# Mutating a minibinder against a nuclear transport factor 2 family protein

The target was a nuclear transport factor 2 family protein from Pseudomonadota.

Target sequence: MAHSADSRIEAATEYFRRIDRGDPTILDLFTDDVEVYFPKFGVGYGKAEFMELAKGLMGSLKSIRHDIDRLTFHVAGDHVIVEGFESGVMADGTPWPIEGRSEGRFANVFAFDGDLIRRLYIYADPDFASTHEERFLWGDKVRMSKDWKR

Starting binder sequence: SNRERRRRLIRQIHERIRANPDEPLTDEQLAEIRRLQAELAEAIAAADDDPADDALALDLLIRFLNKRLANQ

All structures and outcomes here were predicted by computer, and none was measured.

## D to A at position 53

The first mutant changed the binder's D to A at position 53, and was predicted to bind far more weakly than the starting design. On helix 3, D53 had formed a salt bridge with target K47, despite lying near the target's acidic D28 and D32. Alanine has no charge to offer, and the mutant found no reliable placement, suggesting that the bridge outweighed the repulsion.

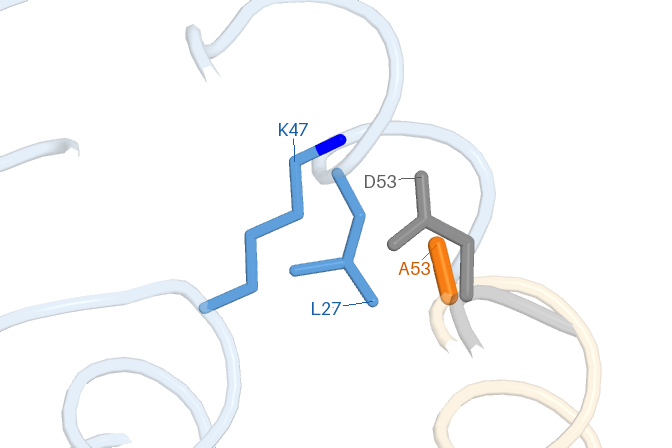
D to A at position 53 near target L27 and K47, with the old side chain in gray, the new one in orange and target residues in blue. Throughout, dashed lines are the polar contacts of just the one model drawn; the text follows the consensus of the predictions, so the two can differ.

## R to L at position 7, L to F at position 56, K to Y at position 67

Together, these mutations came out far behind the starting design in the prediction. R7 on helix 1 had paired with target D28. On helix 3, L56 had nestled against target L27, K47, A48 and M51, while K67 hydrogen-bonded to the backbone of target L61 and K62. Lost charges or crowding might have been responsible, but no dependable complex emerged to tell them apart.

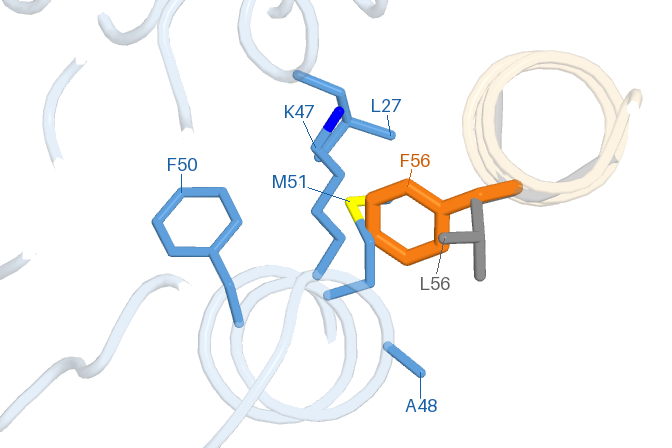
L to F at position 56, overlaid on the earlier design's pose, with target L27, K47, A48, F50 and M51.

## I to L at position 10, D to E at position 53, L to G at position 61

This combination was expected to reduce affinity sharply, and its placement was uncertain. Binder I10, on helix 1, and L61, on helix 3, had both rested on target P24. Glycine removes a side chain and tends to loosen helices, while glutamate lengthened the acid that had faced target K47. Any of the mutations could have contributed.

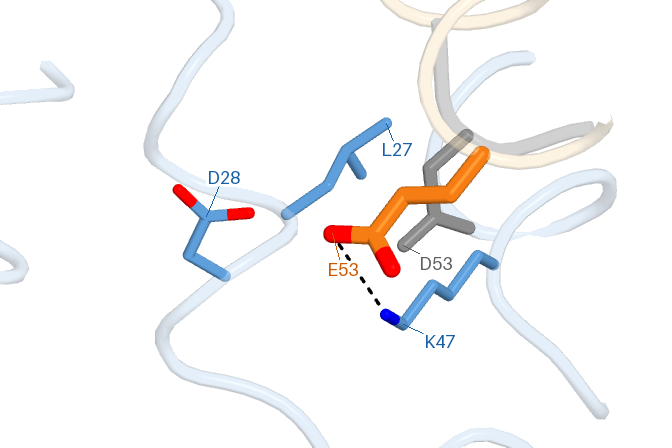
D to E at position 53, with target L27, D28 and K47.

## A to L at position 57, R to D at position 63, F to L at position 64

These helix 3 mutations were predicted to impair binding, leaving the starting design as the current lead. Binder A57 had sat against target P24, R63 had lain along target K55 and M58, and F64 had only grazed the surface. Leucine may have been too bulky at 57, although the mutant gave no trustworthy pose to support that idea.

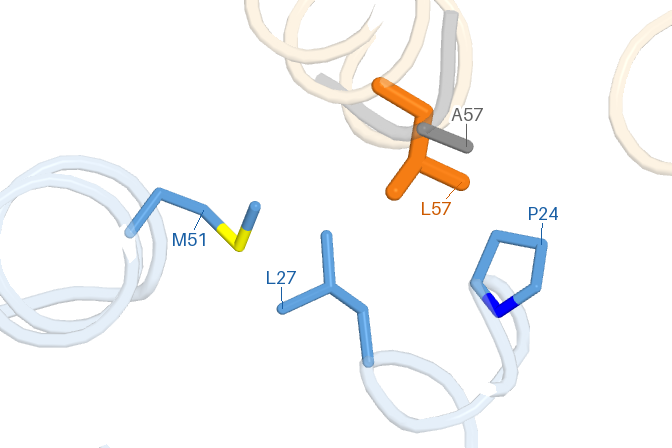
A to L at position 57, with target P24, L27 and M51.

## R to Y at position 63

Changing R to Y at position 63 was predicted to improve binding, and this mutant became the current lead. Arginine had held a positive charge beside target K55. Tyrosine still lay against that lysine and added hydrogen bonds to the backbone of target K55 and G59. Those bonds and the relief of repulsion probably outweighed the packing on target M58 that binder positions 60 and 63 lost.

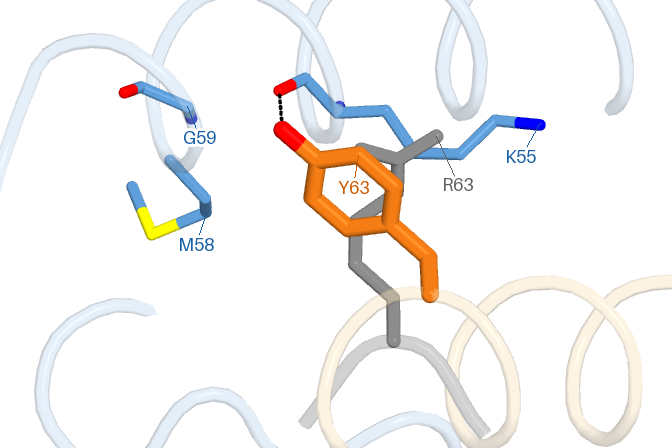
R to Y at position 63, with target K55, M58 and G59.

## Y to K at position 63

With Y to K at position 63, the binder came out behind the current lead in the prediction. Contact with target M58 returned at both 60 and 63, but the tyrosine's backbone hydrogen bonds disappeared. Those bonds seemed to be worth more than the recovered packing.

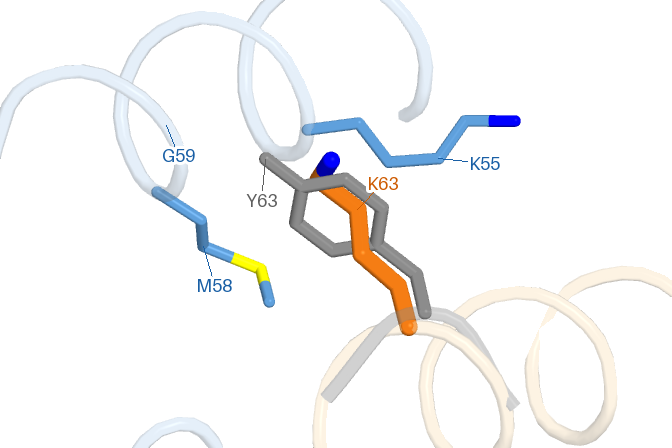
Y to K at position 63, with target K55, M58 and G59.

## R to L at position 7, L to E at position 61, Y to F at position 63

This mutant was predicted to bind more weakly. Binder L7 could not pair with target D28, and E61 put a charge against the nonpolar ring of target P24. F63 touched target K55 and M58 but lacked the hydroxyl for hydrogen bonding. Binder H14 also lost its bond to target G22. Each cost was plausible, but none was isolated.

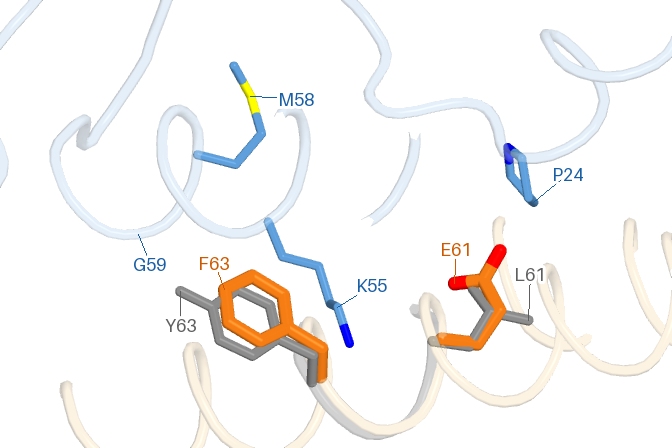
Y to F at position 63 and L to E at position 61, with target P24, K55, M58 and G59.

## D to F at position 53

Mutating D to F at position 53 was expected to reduce affinity greatly, and no convincing bound arrangement was found. The aspartate had touched target L27 and bridged to target K47. A large hydrophobic ring apparently replaced that charge pair no better than alanine had.

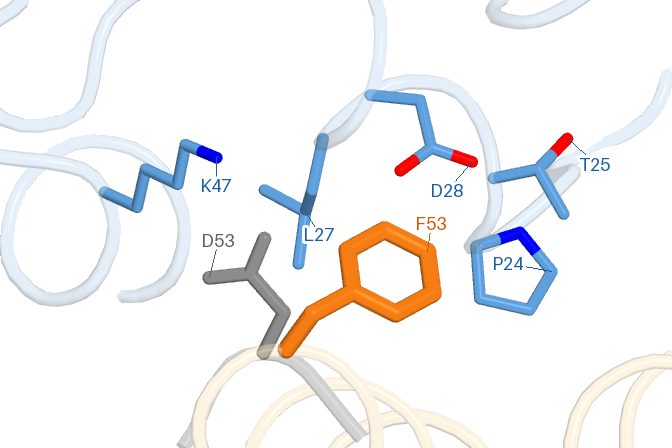
D to F at position 53, with target P24, T25, L27, D28 and K47.

## R to Y at position 7, R to H at position 11, Y to N at position 63

The prediction put this mutant far behind the current lead, with no settled position on the target. Binder R11, on helix 1, had made no lasting contact. Suspicion therefore fell on losing R7's salt bridge to target D28 and Y63's reach to the target backbone, though their effects could not be separated.

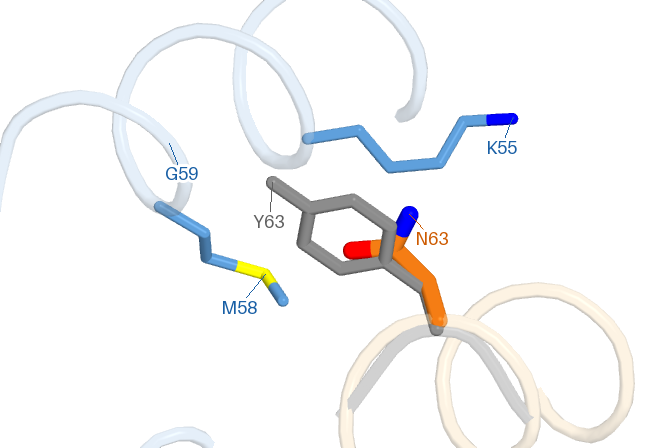
Y to N at position 63, with target K55, M58 and G59.

## L to W at position 60

The mutation of L to W at position 60, on helix 3, was predicted to improve binding greatly. Leucine had touched target P24, M51 and K55. Tryptophan kept those partners, spread onto target G22, A54 and M58, and hydrogen-bonded to the G22 backbone. Its broad ring and NH donor likely suited a patch combining nonpolar surface with exposed backbone. The current lead now carried W60 and Y63.

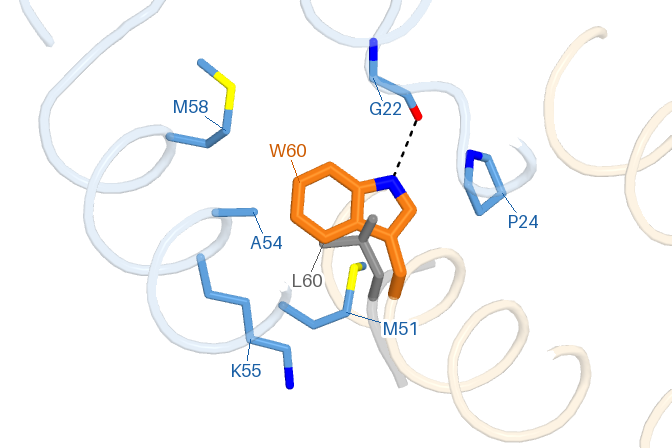
L to W at position 60, with target G22, P24, M51, A54, K55 and M58.

## L to V at position 56, W to Q at position 60, Y to Q at position 63

Much weaker binding was predicted for this mutant, which could not be placed reliably. Valine shortened the side chain that had met target L27, K47 and A48, and flexible, polar glutamines replaced both aromatic rings. Together they probably stripped too much packing surface from helix 3.

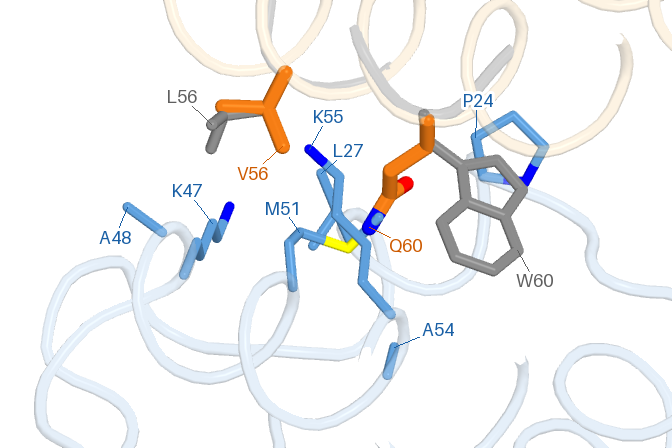
W to Q at position 60 and L to V at position 56, overlaid on the earlier design's pose, with target P24, L27, K47, A48, M51, A54 and K55.

## W to F at position 60

Changing W to F at position 60 was expected to reduce affinity. Phenylalanine preserved most of the packing, but lost contact with target A54 and the hydrogen bond to target G22. Tryptophan's advantage thus appeared to involve its size or its NH group, beyond simply being aromatic.

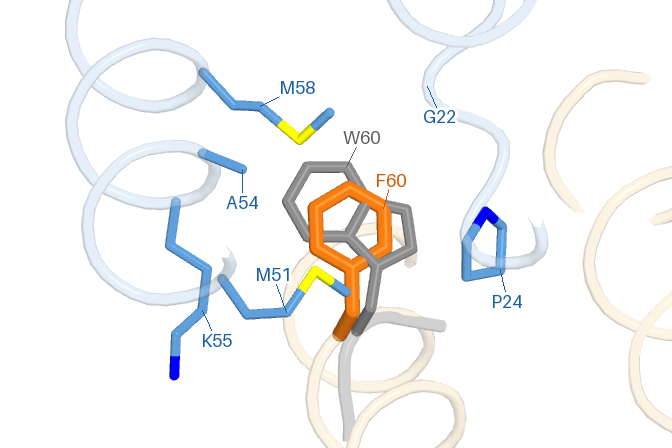
W to F at position 60, with target G22, P24, M51, A54, K55 and M58.

## N to D at position 71

The mutation of N to D at position 71 left predicted binding essentially unchanged, and was not kept. Near the end of helix 3, either residue merely brushed target K62. The new negative charge was presumably too peripheral to pair usefully with that lysine.

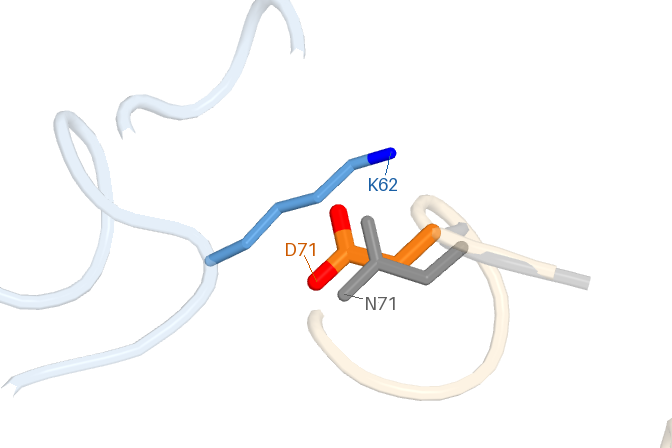
N to D at position 71, with target K62.

## D to E at position 53

On its own, D to E at position 53 was predicted to impair binding. Glutamate retained the salt bridge with target K47, remained near target D28 and D32, and added contact with target L27. The contacts did not explain the decline, though a longer, more flexible acid may cost more to hold in place.

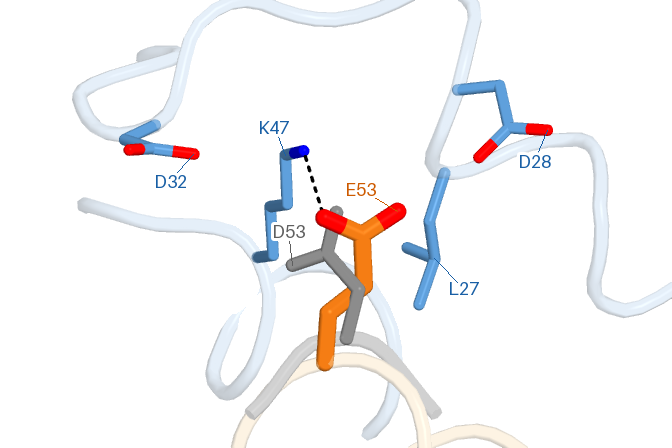
D to E at position 53, with target L27, D28, D32 and K47.

## R to T at position 18, L to F at position 61, F to M at position 64

This mutant was predicted to bind more tightly, and all three mutations passed into the current lead. On helix 1, T18 removed a positive charge from beside target R21. On helix 3, F61 set an aromatic ring against target P24, while M64 only skimmed target G22, where phenylalanine had packed. Reduced repulsion or better proline packing could have helped, even as binder H14 lost contact with target G22 and P24, but no single mutation could be credited.

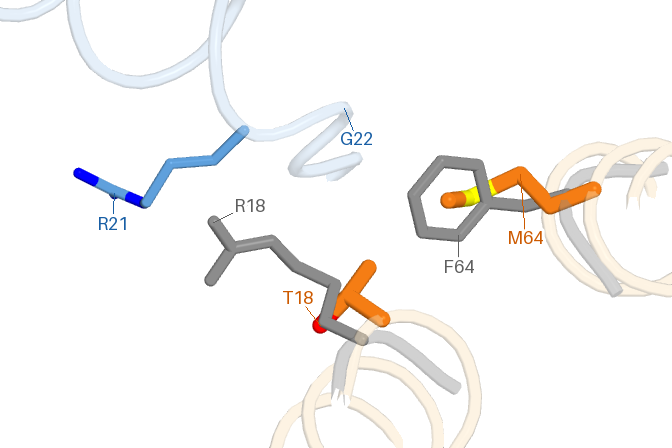
R to T at position 18 and F to M at position 64, with target R21 and G22.

## H to N at position 14, A to V at position 57, M to L at position 64

These mutations came out behind the current lead in the prediction. H14, on helix 1, had hydrogen-bonded to the backbone of target R21, whereas asparagine made only glancing contact with that loop. V57 still met target P24, and L64 had no steady partner. Binder W60 also lost its bond to target G22 and its packing on P24, so part of the cost may have been indirect.

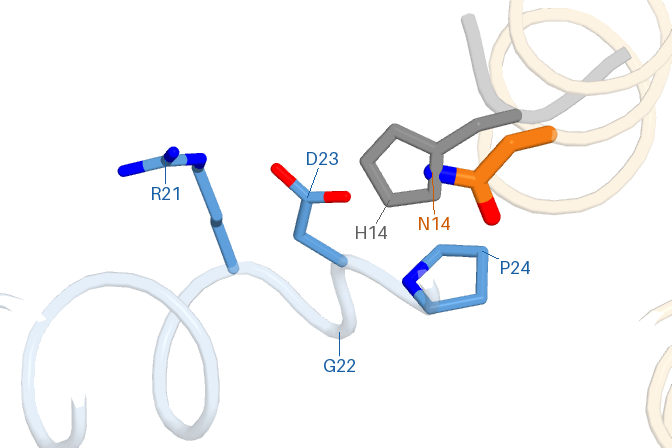
H to N at position 14, with target R21, G22, D23 and P24.

## D to N at position 59

With D to N at position 59, on helix 3, predicted affinity stayed about level, and the current lead stood. Aspartate had bridged to target K55 while lying near target E52. The neutral amide gave up both attraction and repulsion, which may have roughly cancelled.

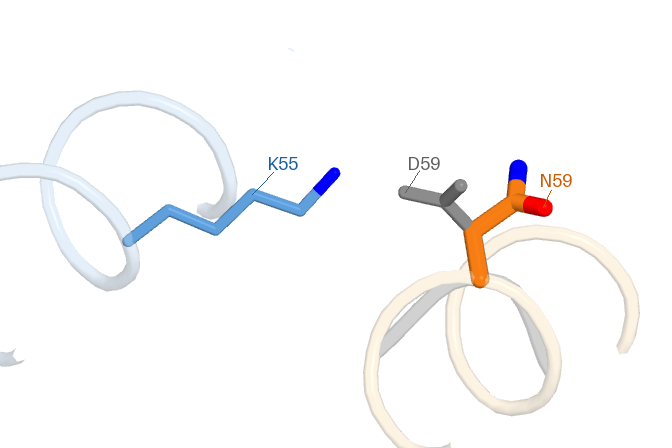
D to N at position 59, with target K55.

## R to N at position 7

Mutating R to N at position 7 was predicted to impair binding severely. The short, neutral asparagine lost the salt bridge to target D28 and found no other stable partner. Binder I10 and H14 gained contact with target P24 while binder A57 lost it, and this rearrangement apparently could not make up for the missing charge pair.

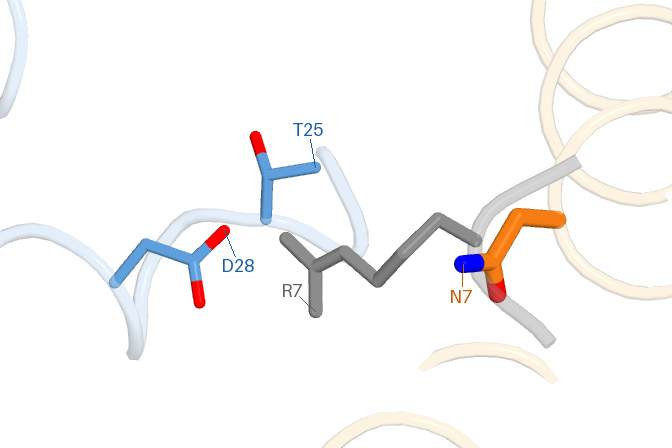
R to N at position 7, with target T25 and D28.

## Y to D at position 63

The mutant with Y to D at position 63 was predicted to bind far more weakly. Aspartate formed a salt bridge with target K55, but gave up the ring and the backbone hydrogen bonds to target K55 and G59. Complementary charge seemed a poor substitute for tyrosine's reach and shape.

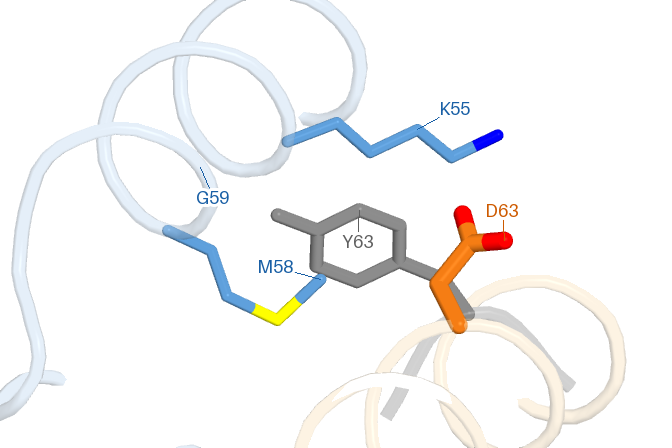
Y to D at position 63, with target K55, M58 and G59.

## The final design and what this target wanted

The best design overall combined R to T at position 18, L to W at position 60, L to F at position 61, R to Y at position 63 and F to M at position 64. It had a confidently modelled interface and was predicted to bind far more tightly than the starting design.

Final binder sequence: SNRERRRRLIRQIHERITANPDEPLTDEQLAEIRRLQAELAEAIAAADDDPADDALALDWFIYMLNKRLANQ

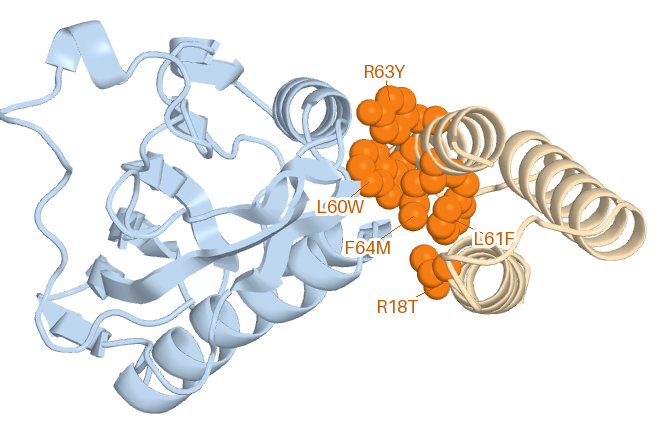
The whole final complex, with the target in pale blue, the binder in pale orange and side chains that differ from the start as orange spheres.

The predictions favored aromatic side chains on helix 3 that could also hydrogen-bond to the target backbone: tryptophan at 60, reaching target G22 while covering P24, M51, A54, K55 and M58, and tyrosine at 63, reaching target K55 and G59. They also favored salt bridges from arginine at 7 to target D28 and from aspartate, in preference to glutamate, at 53 to target K47.

Support for other binder positions came only from combined mutations. It pointed toward histidine at 14, leucine at 56, a small residue at 57, a hydrophobic one at 61, lysine at 67 and a neutral residue at 18. Positions 59 and 71 accepted either aspartate or asparagine.

The predictions argued against breaking the salt bridges at 7 and 53, shrinking the tryptophan at 60, or placing a charge of either sign at 63.